# Shaping a nanobody against a helical DUF465 protein

An arginine, long and positively charged, sits on a helix of the target, a DUF465 domain-containing protein from Acidobacteriota. It shares a mostly helical binding site with a tryptophan, a lysine, some glutamines and several small aliphatic side chains. The binder is a nanobody (VHH).

Target sequence: MIVAMIDANHISERLASLRLEMSDLRVANARYWSRKEHTALDKQASALRQQRLIEIKLELADMSKRCA

Starting nanobody: QVQLVESGGGLVQAGGSLRLSCAASRSTGIKYDYGWYRQAPGKQRELVADILVDGSPLYADSVKGRFTIARDNAKNTAYLQMNSLKPEDTAVYYCNALDPRRIGSQLWGQGTQVTVSS

Predicted starting complex, target first:
Amino acid sequence: MIVAMIDANHISERLASLRLEMSDLRVANARYWSRKEHTALDKQASALRQQRLIEIKLELADMSKRCA
Amino acid sequence: QVQLVESGGGLVQAGGSLRLSCAASRSTGIKYDYGWYRQAPGKQRELVADILVDGSPLYADSVKGRFTIARDNAKNTAYLQMNSLKPEDTAVYYCNALDPRRIGSQLWGQGTQVTVSS
């Protein structure tokens, strides 16, 4: 079925994109954790990054189940 | 309440190898993302490598090709294999663990000293 092949291709591309975004977020978190002191703006940005990481990991887990 | 314990640090000559381990002080049932950071005297702490629950690694450019991060989910342990060590790798190495499903779930170890002599 051609639909199954197209779905697998889109899932593969989406996985790569999400993993790249996660890499960028983890670099930003490393910069945050490299400092012992954080401003209120730094803390807010860190919380937003953590929320995004949670969302990505949920999507990756769902996509991994579909591709297994 | 739960702490990470690093081990495997020490003194080694340039070109040598060390393997660092990071384990939780007790079982939590949580599968963590792990990271290794290092801090040399007078410098900011920096990421060395991290590894996701699914095993996907990420490395700092300065260690790529020389260091390998790994995980053992059954033992809740992360490892950092450090090959071709250079004096510039001298630092205290810290393990970090993060529950990828929870905000604010970071755990840090106390650090292990790695000293690379020329």

Every structure and effect described here comes from computer prediction, and none has been measured. Residues are numbered sequentially along each chain, not by an antibody scheme. Each variant is built on and compared with the best design so far, called the reference. All changes are in the nanobody.

## The CDR3 and CDR2 contacts

In CDR3, the binder's Pro100 rests against the target's Lys57, and its Ile103 against the target's Gln50. What is the expected affinity change for the P100S, I103S variant? An increase, and it becomes the reference. Ser100 only grazes the target's Gln50, Ile54 and Lys57, while Ser103 stays against Gln50. The binder's Leu98 gains contact with the target's Trp33, and its Arg102 loses a backbone hydrogen bond to Gln50. Removing proline may let the loop settle differently, but the two changes cannot be judged separately here.

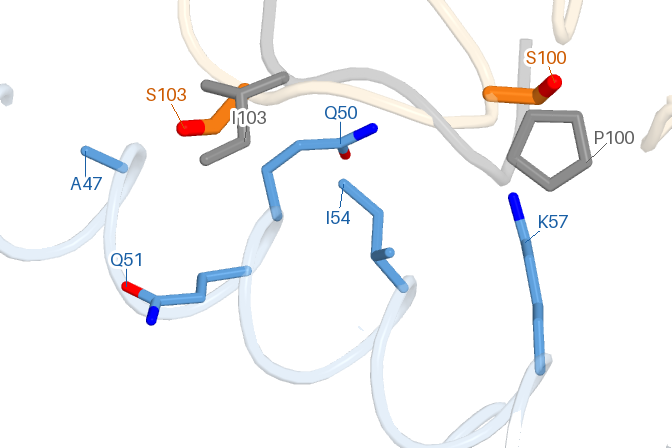
P100S and I103S near the target's Gln50, Ile54 and Lys57, with old side chains in gray, new ones in orange and target residues in blue. The close-ups each come from a single predicted structure, whose polar contacts are dashed; the text counts only contacts that most of the models share.

The binder's Leu52, in CDR2, lies against the target's Arg26, and its Leu98 against the target's Trp33. Does L52D with L98N make the nanobody a weaker binder? No, it is predicted to be stronger, and both changes carry forward. Asp52 keeps the packing and adds a salt bridge to Arg26. Asn98 just brushes the target's Gln50, to which the binder's Asp99 loses a backbone hydrogen bond. The new charge pair is an appealing explanation, though Asn98 may contribute too.

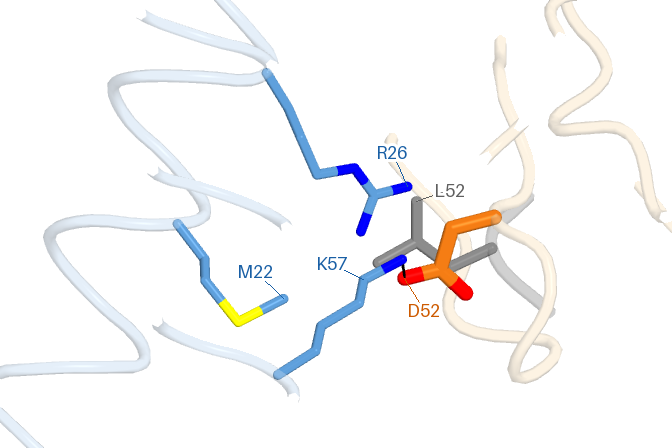
L52D with the target's Met22, Arg26 and Lys57.

D52N removes the charge facing the target's Arg26, while N98D adds one where the binder skims the target's Gln50. Can I order this pair without worrying about losing binding? No, binding is predicted to drop, so the reference stays. The nanobody adopts a different pose, in which Asn52 hardly reaches Arg26 and Asp98 forms salt bridges with the target's Arg19 and Lys57. These new pairings apparently do not make up for the arrangement they replace.

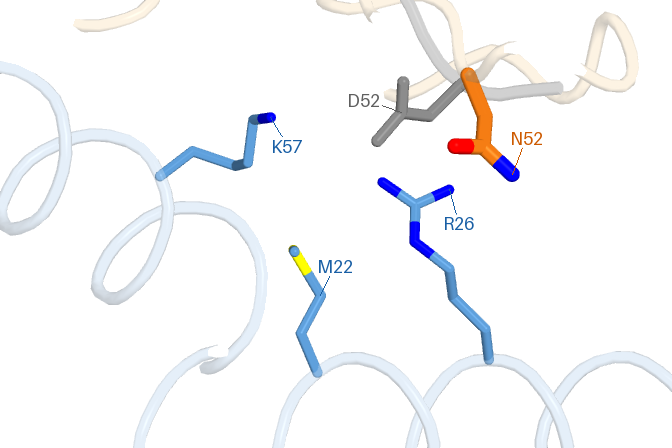
D52N with the target's Met22, Arg26 and Lys57.

The binder's Arg101 makes only glancing contact with the target's Ile54. What is the expected affinity change for R101E? None to speak of, and it is not kept. Glu101 lightly touches the target's Gln50 and Ile54. Backbone hydrogen bonds appear from the binder's Leu47 to the target's Ser34 and from its Asp99 to Gln50. Tolerance of a charge reversal suggests that this side chain's charge matters little.

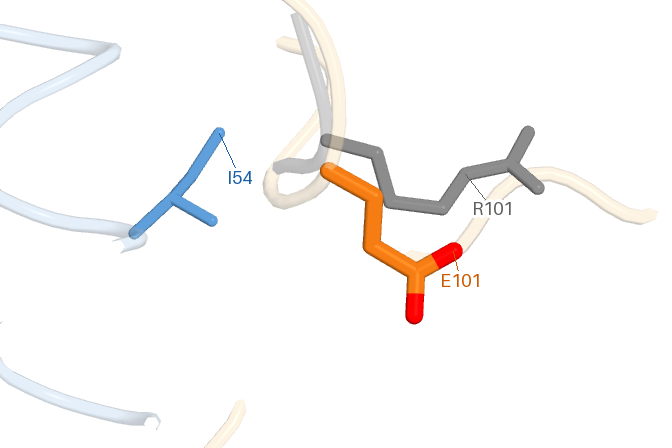
R101E beside the target's Ile54.

## Around the target's Arg26

The binder's Pro57 sits in CDR2, at the fringe of the target's Arg26. Does P57L weaken binding? Yes, the prediction is weaker, and proline stays. Leu57 touches Arg26 just as lightly, so the contacts do not explain the loss. Proline's ring restricts the backbone and may help hold CDR2 in shape.

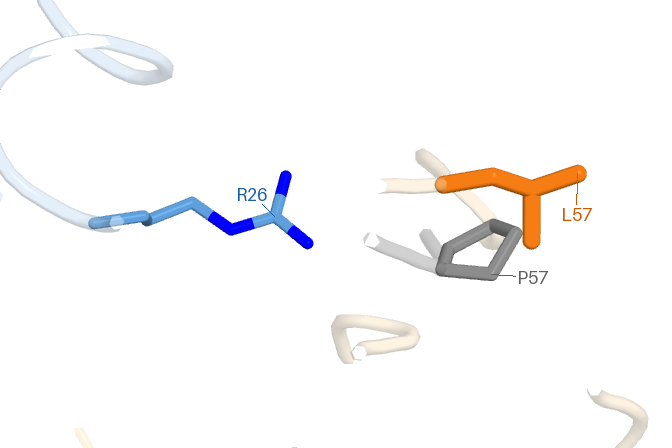
P57L beside the target's Arg26.

The binder's Asp33, in CDR1, is only loosely in touch with the target's Lys57 at this stage, while its Asp52 pairs with the target's Arg26. Can I order D33V with D52N and expect binding to hold? No, predicted binding falls sharply, and the reference stands. No reliable pose emerges. Both changes remove a negative charge near a basic target residue, a plausible cause that cannot be assigned to either alone.

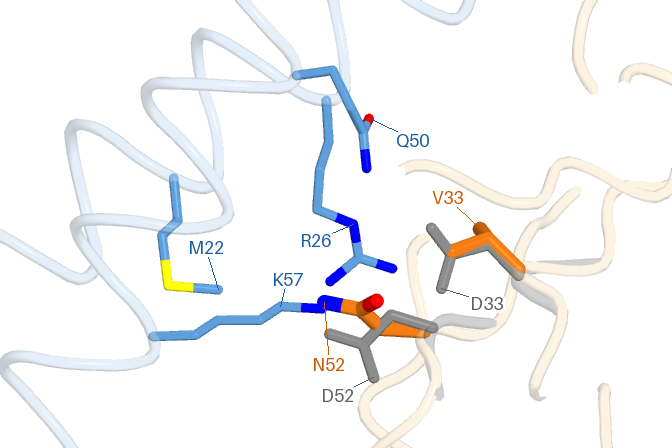
D33V and D52N, overlaid on the reference pose, with the target's Arg26, Gln50 and Lys57.

The binder's Leu58 packs against the target's Arg26 and Val27. What is the expected affinity change for L58E? A large decrease, so leucine stays. The model cannot place this variant with confidence. An acid near arginine might look attractive, but leucine probably suits the nonpolar surface of Val27 and the arginine's hydrocarbon stem, where a carboxylate would be costly to bury.

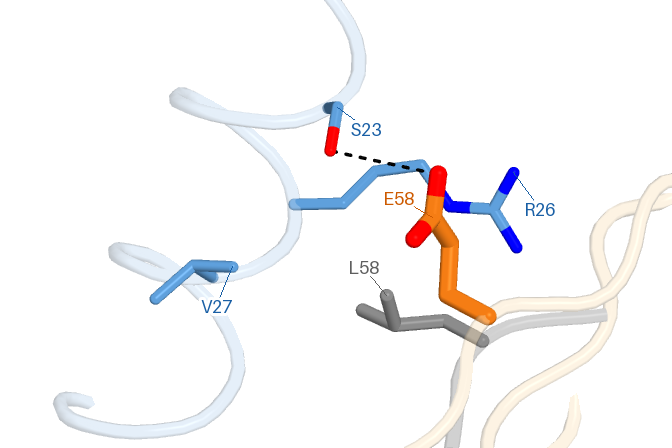
L58E with the target's Ser23, Arg26 and Val27.

## The center of the interface and its flanking loops

The binder's Ser103 lies against the target's Ala47 and Gln50, and S103I restores the starting residue. Does this make a weaker binder? No, a stronger one in the prediction, and it becomes the reference. Ile103 keeps both contacts and also reaches the target's Gln51, probably covering the helix surface more fully. This suggests that the earlier gain from P100S with I103S came from position 100.

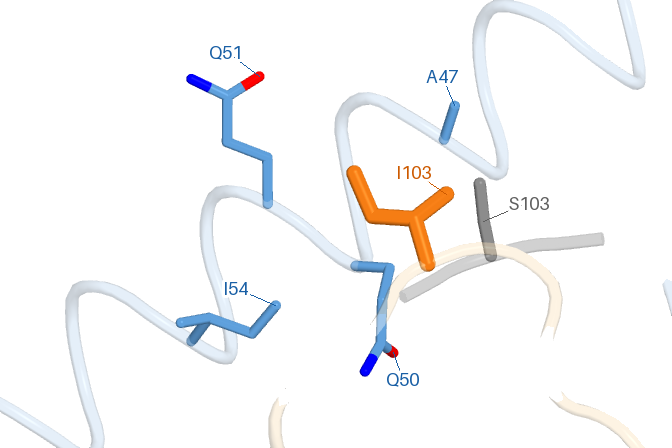
S103I with the target's Ala47, Gln50, Gln51 and Ile54.

The binder's Asp50, in CDR2, forms a salt bridge with the target's Arg26. Can I order D50F without risking binding? No, a steep drop is predicted, and aspartate stays. The variant has no dependable pose. Phenylalanine can stack against arginine in some settings, but here the lost charge, the added bulk or both seem to outweigh that.

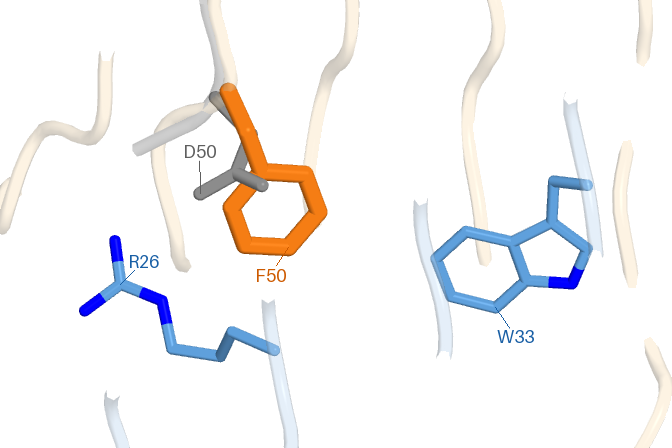
D50F with the target's Arg26 and Trp33.

The binder's Asn98 barely reaches the target's Gln50. What is the expected affinity change for N98L, a return to the starting residue? A large decrease, so Asn98 stays. No convincing pose is found, and the faint original contact does not explain why. Leucine was accommodated in earlier designs, so its effect probably depends on its surroundings. Asparagine may now support the shape of CDR3.

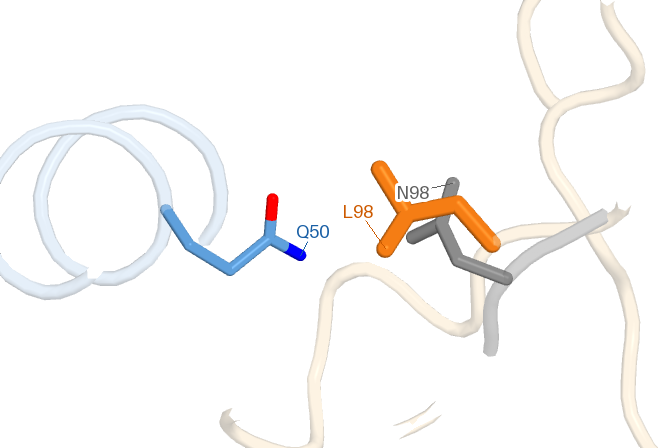
N98L, overlaid on the reference pose, near the target's Gln50.

The binder's Lys31, in CDR1, has no consistent contact with the target. Does K31P weaken binding? No, it is predicted to strengthen it, and this variant becomes the reference. Pro31 makes no steady contact either, so any benefit appears indirect. Proline may stiffen CDR1, or losing a positive charge may help near a site bearing arginine and lysine.

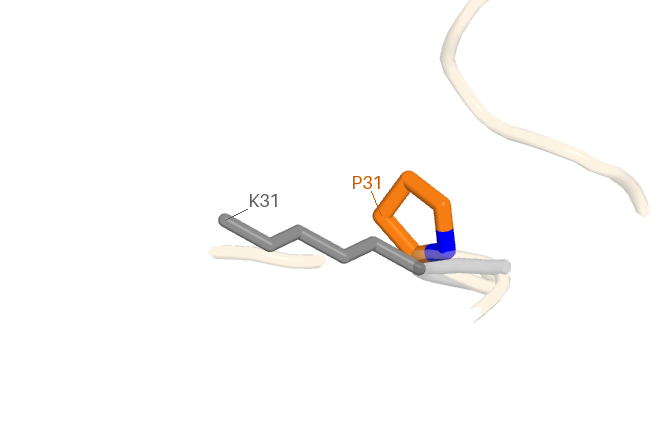
K31P, with no target residue close enough to be drawn.

In CDR3, the binder's Arg101 grazes the target's Ile54, and its Gln106 packs against the target's Trp33. Can I order R101G with Q106E and expect to keep binding? No, predicted binding is far weaker, and neither change is kept. Gly101 still grazes Ile54, but Glu106 hardly touches Trp33. The binder's Asp50 gains a backbone hydrogen bond to the target's Arg26. However, its Tyr37 and Leu47 lose their packing and hydrogen bond, respectively, with the target's Ser34, and its Arg102 loses a backbone hydrogen bond to the target's Gln50. Glutamate may suit the indole ring poorly, glycine may loosen the loop, or both.

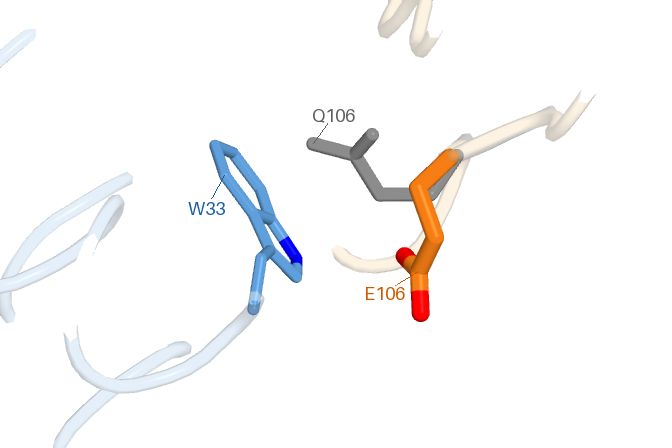
Q106E beside the target's Trp33.

The binder's Ile103 covers the target's Ala47, Gln50 and Gln51. What is the expected affinity change for I103V? Essentially none, and the reference keeps isoleucine. Valine touches the same residues despite being a carbon shorter. A branched, nonpolar side chain seems to be enough here.

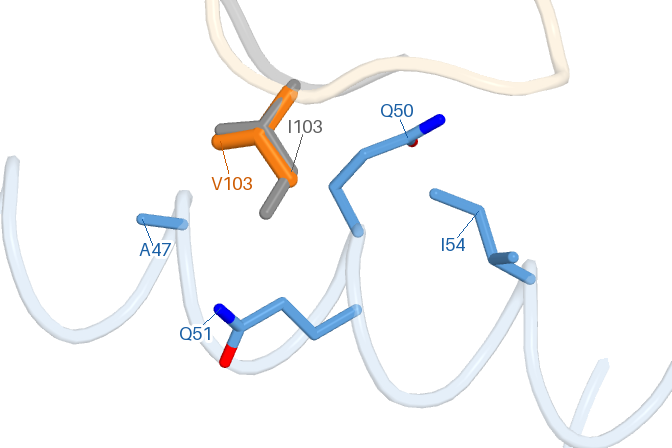
I103V with the target's Ala47, Gln50, Gln51 and Ile54.

## CDR2 and its partners in CDR3

The binder's Ile51 has marginal contact with the target's Arg26, as its Ser100 does with the target's Gln50, Ile54 and Lys57. Does I51A with S100R make a weaker binder? Yes, much weaker by prediction, and the pair is dropped. The complex has no trustworthy pose. Ile51 usually points into a nanobody's core, so alanine may undermine CDR2, while Arg100 would bring bulk and like charge near Lys57. Either could be responsible.

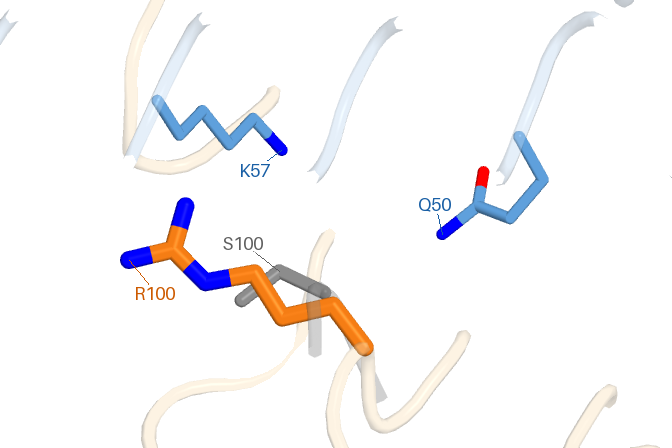
S100R, overlaid on the reference pose, with the target's Gln50 and Lys57.

The binder's Asp52 forms a salt bridge with the target's Arg26, and its Ser56 hydrogen bonds to the same residue, including through backbone. Can I order D52L with S56R without worrying about binding? No, a severe loss is predicted, and the reference holds. The model settles on no clear pose. Together the changes remove an acid and a hydroxyl and put a positive charge beside Arg26, which probably spoils its polar surroundings.

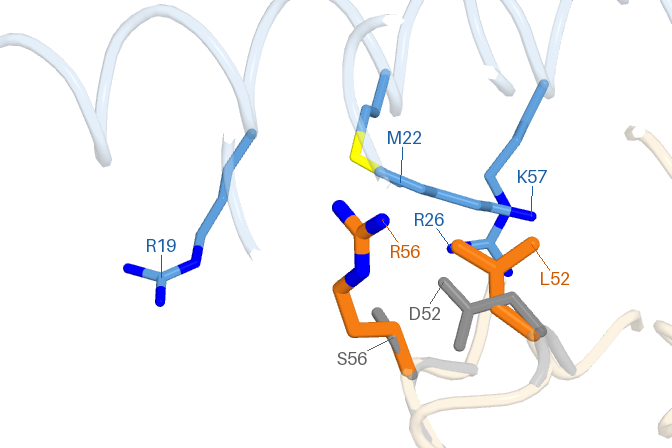
D52L and S56R, overlaid on the reference pose, with the target's Arg19, Met22 and Arg26.

The binder's Leu58 rests on the target's Arg26 and Val27, and its Gln106 on the target's Trp33. What is the expected affinity change for L58Q with Q106Y? A large decrease, so neither carries forward. The pose is too uncertain to read contacts from. Glutamine may cover Val27 poorly, as inferred for glutamate, and tyrosine may crowd Trp33, but their effects are not separated.

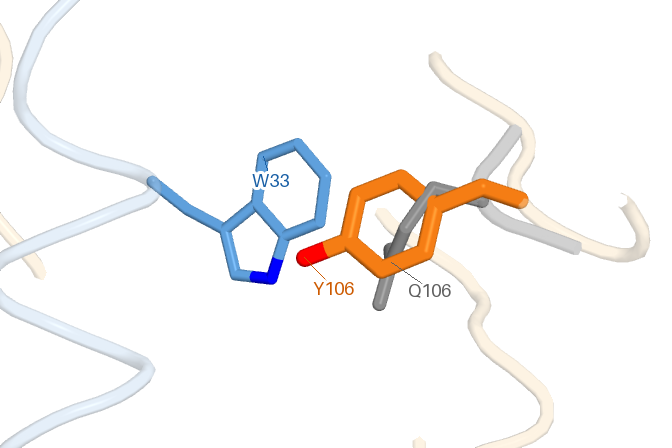
Q106Y, overlaid on the reference pose, beside the target's Trp33.

The binder's Asp50 pairs with the target's Arg26, while its Asp99 skims the target's Gln50. Does D50L with D99T weaken binding? Yes, greatly in the prediction, and both aspartates stay. Leu50 packs against the target's Arg26 and Ala30, and Thr99 still skims Gln50. The binder's Tyr37 loses contact with the target's Trp33, its Leu58 with Val27, and its Leu47 no longer hydrogen bonds to Ser34. As with D50F, nonpolar contact seems a poor substitute for the salt bridge, though D99T may add to the loss.

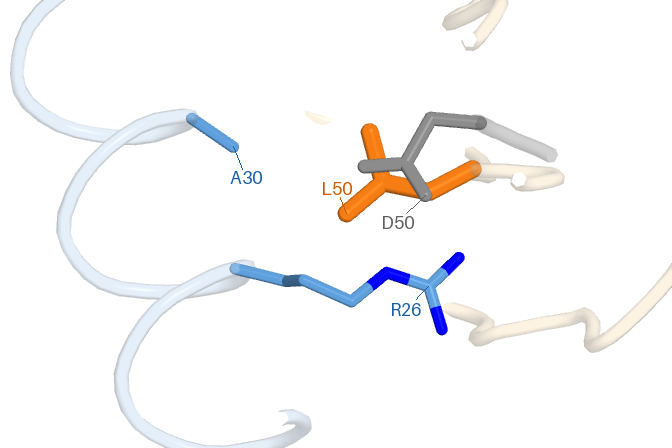
D50L with the target's Arg26 and Ala30.

The binder's Ser56 hydrogen bonds to the target's Arg26, and its Leu58 lies across Arg26 and Val27. Can I order S56R with L58F and expect binding to hold? No, predicted binding drops heavily, and the reference is unchanged. No pose is well supported. Arg56 may repel Arg26, and phenylalanine, although nonpolar, may be the wrong shape for leucine's place. This pair does not distinguish the two.

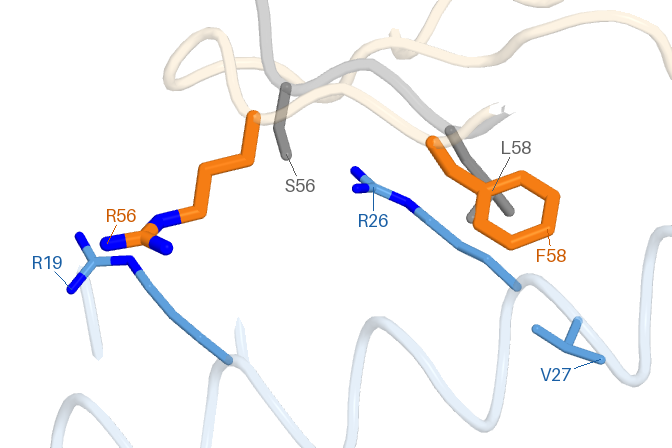
S56R and L58F with the target's Arg19, Arg26 and Val27.

## The whole interface

The best design carries K31P, L52D, L98N and P100S, with position 103 back at isoleucine. It is predicted to bind far better than the starting nanobody, with moderate confidence in the modelled interface.

Final nanobody: QVQLVESGGGLVQAGGSLRLSCAASRSTGIPYDYGWYRQAPGKQRELVADIDVDGSPLYADSVKGRFTIARDNAKNTAYLQMNSLKPEDTAVYYCNANDSRRIGSQLWGQGTQVTVSS

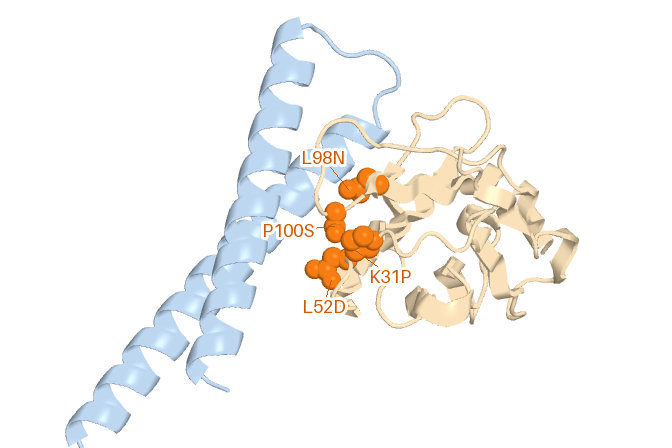
The final complex, with the target in pale blue, the binder in pale orange and side chains that differ from the start as orange spheres.

The predictions favor surrounding the target's Arg26 with acids at binder positions 50 and 52, a small hydrogen-bonding serine at 56 and leucine at 58, which also covers the target's Val27. Positions 50 and 58 have support from single changes, whereas 52 and 56 change only in pairs.

The target's Trp33 is met by the binder's Gln106 and framework residues Tyr37 and Trp108. Nearby, the binder's Leu47 contacts the target's Ala30 and Ser34, its Gln39 hydrogen bonds to Lys36, and its Arg45 to the backbone of Trp33. These framework residues are never varied. The target's Ala47, Gln50 and Gln51 favor isoleucine or valine at binder position 103. The binder's Arg102 adds a backbone hydrogen bond to Gln50, and its Asp33 a salt bridge to the target's Lys57.

Away from the close contacts, the predictions favor prolines at binder positions 31 and 57, asparagine at 98 and probably serine at 100, while 101 accepts either charge. They argue against nonpolar replacements for Asp50, an acid at 58 and, less directly, added positive charge beside the target's Arg26 or Lys57.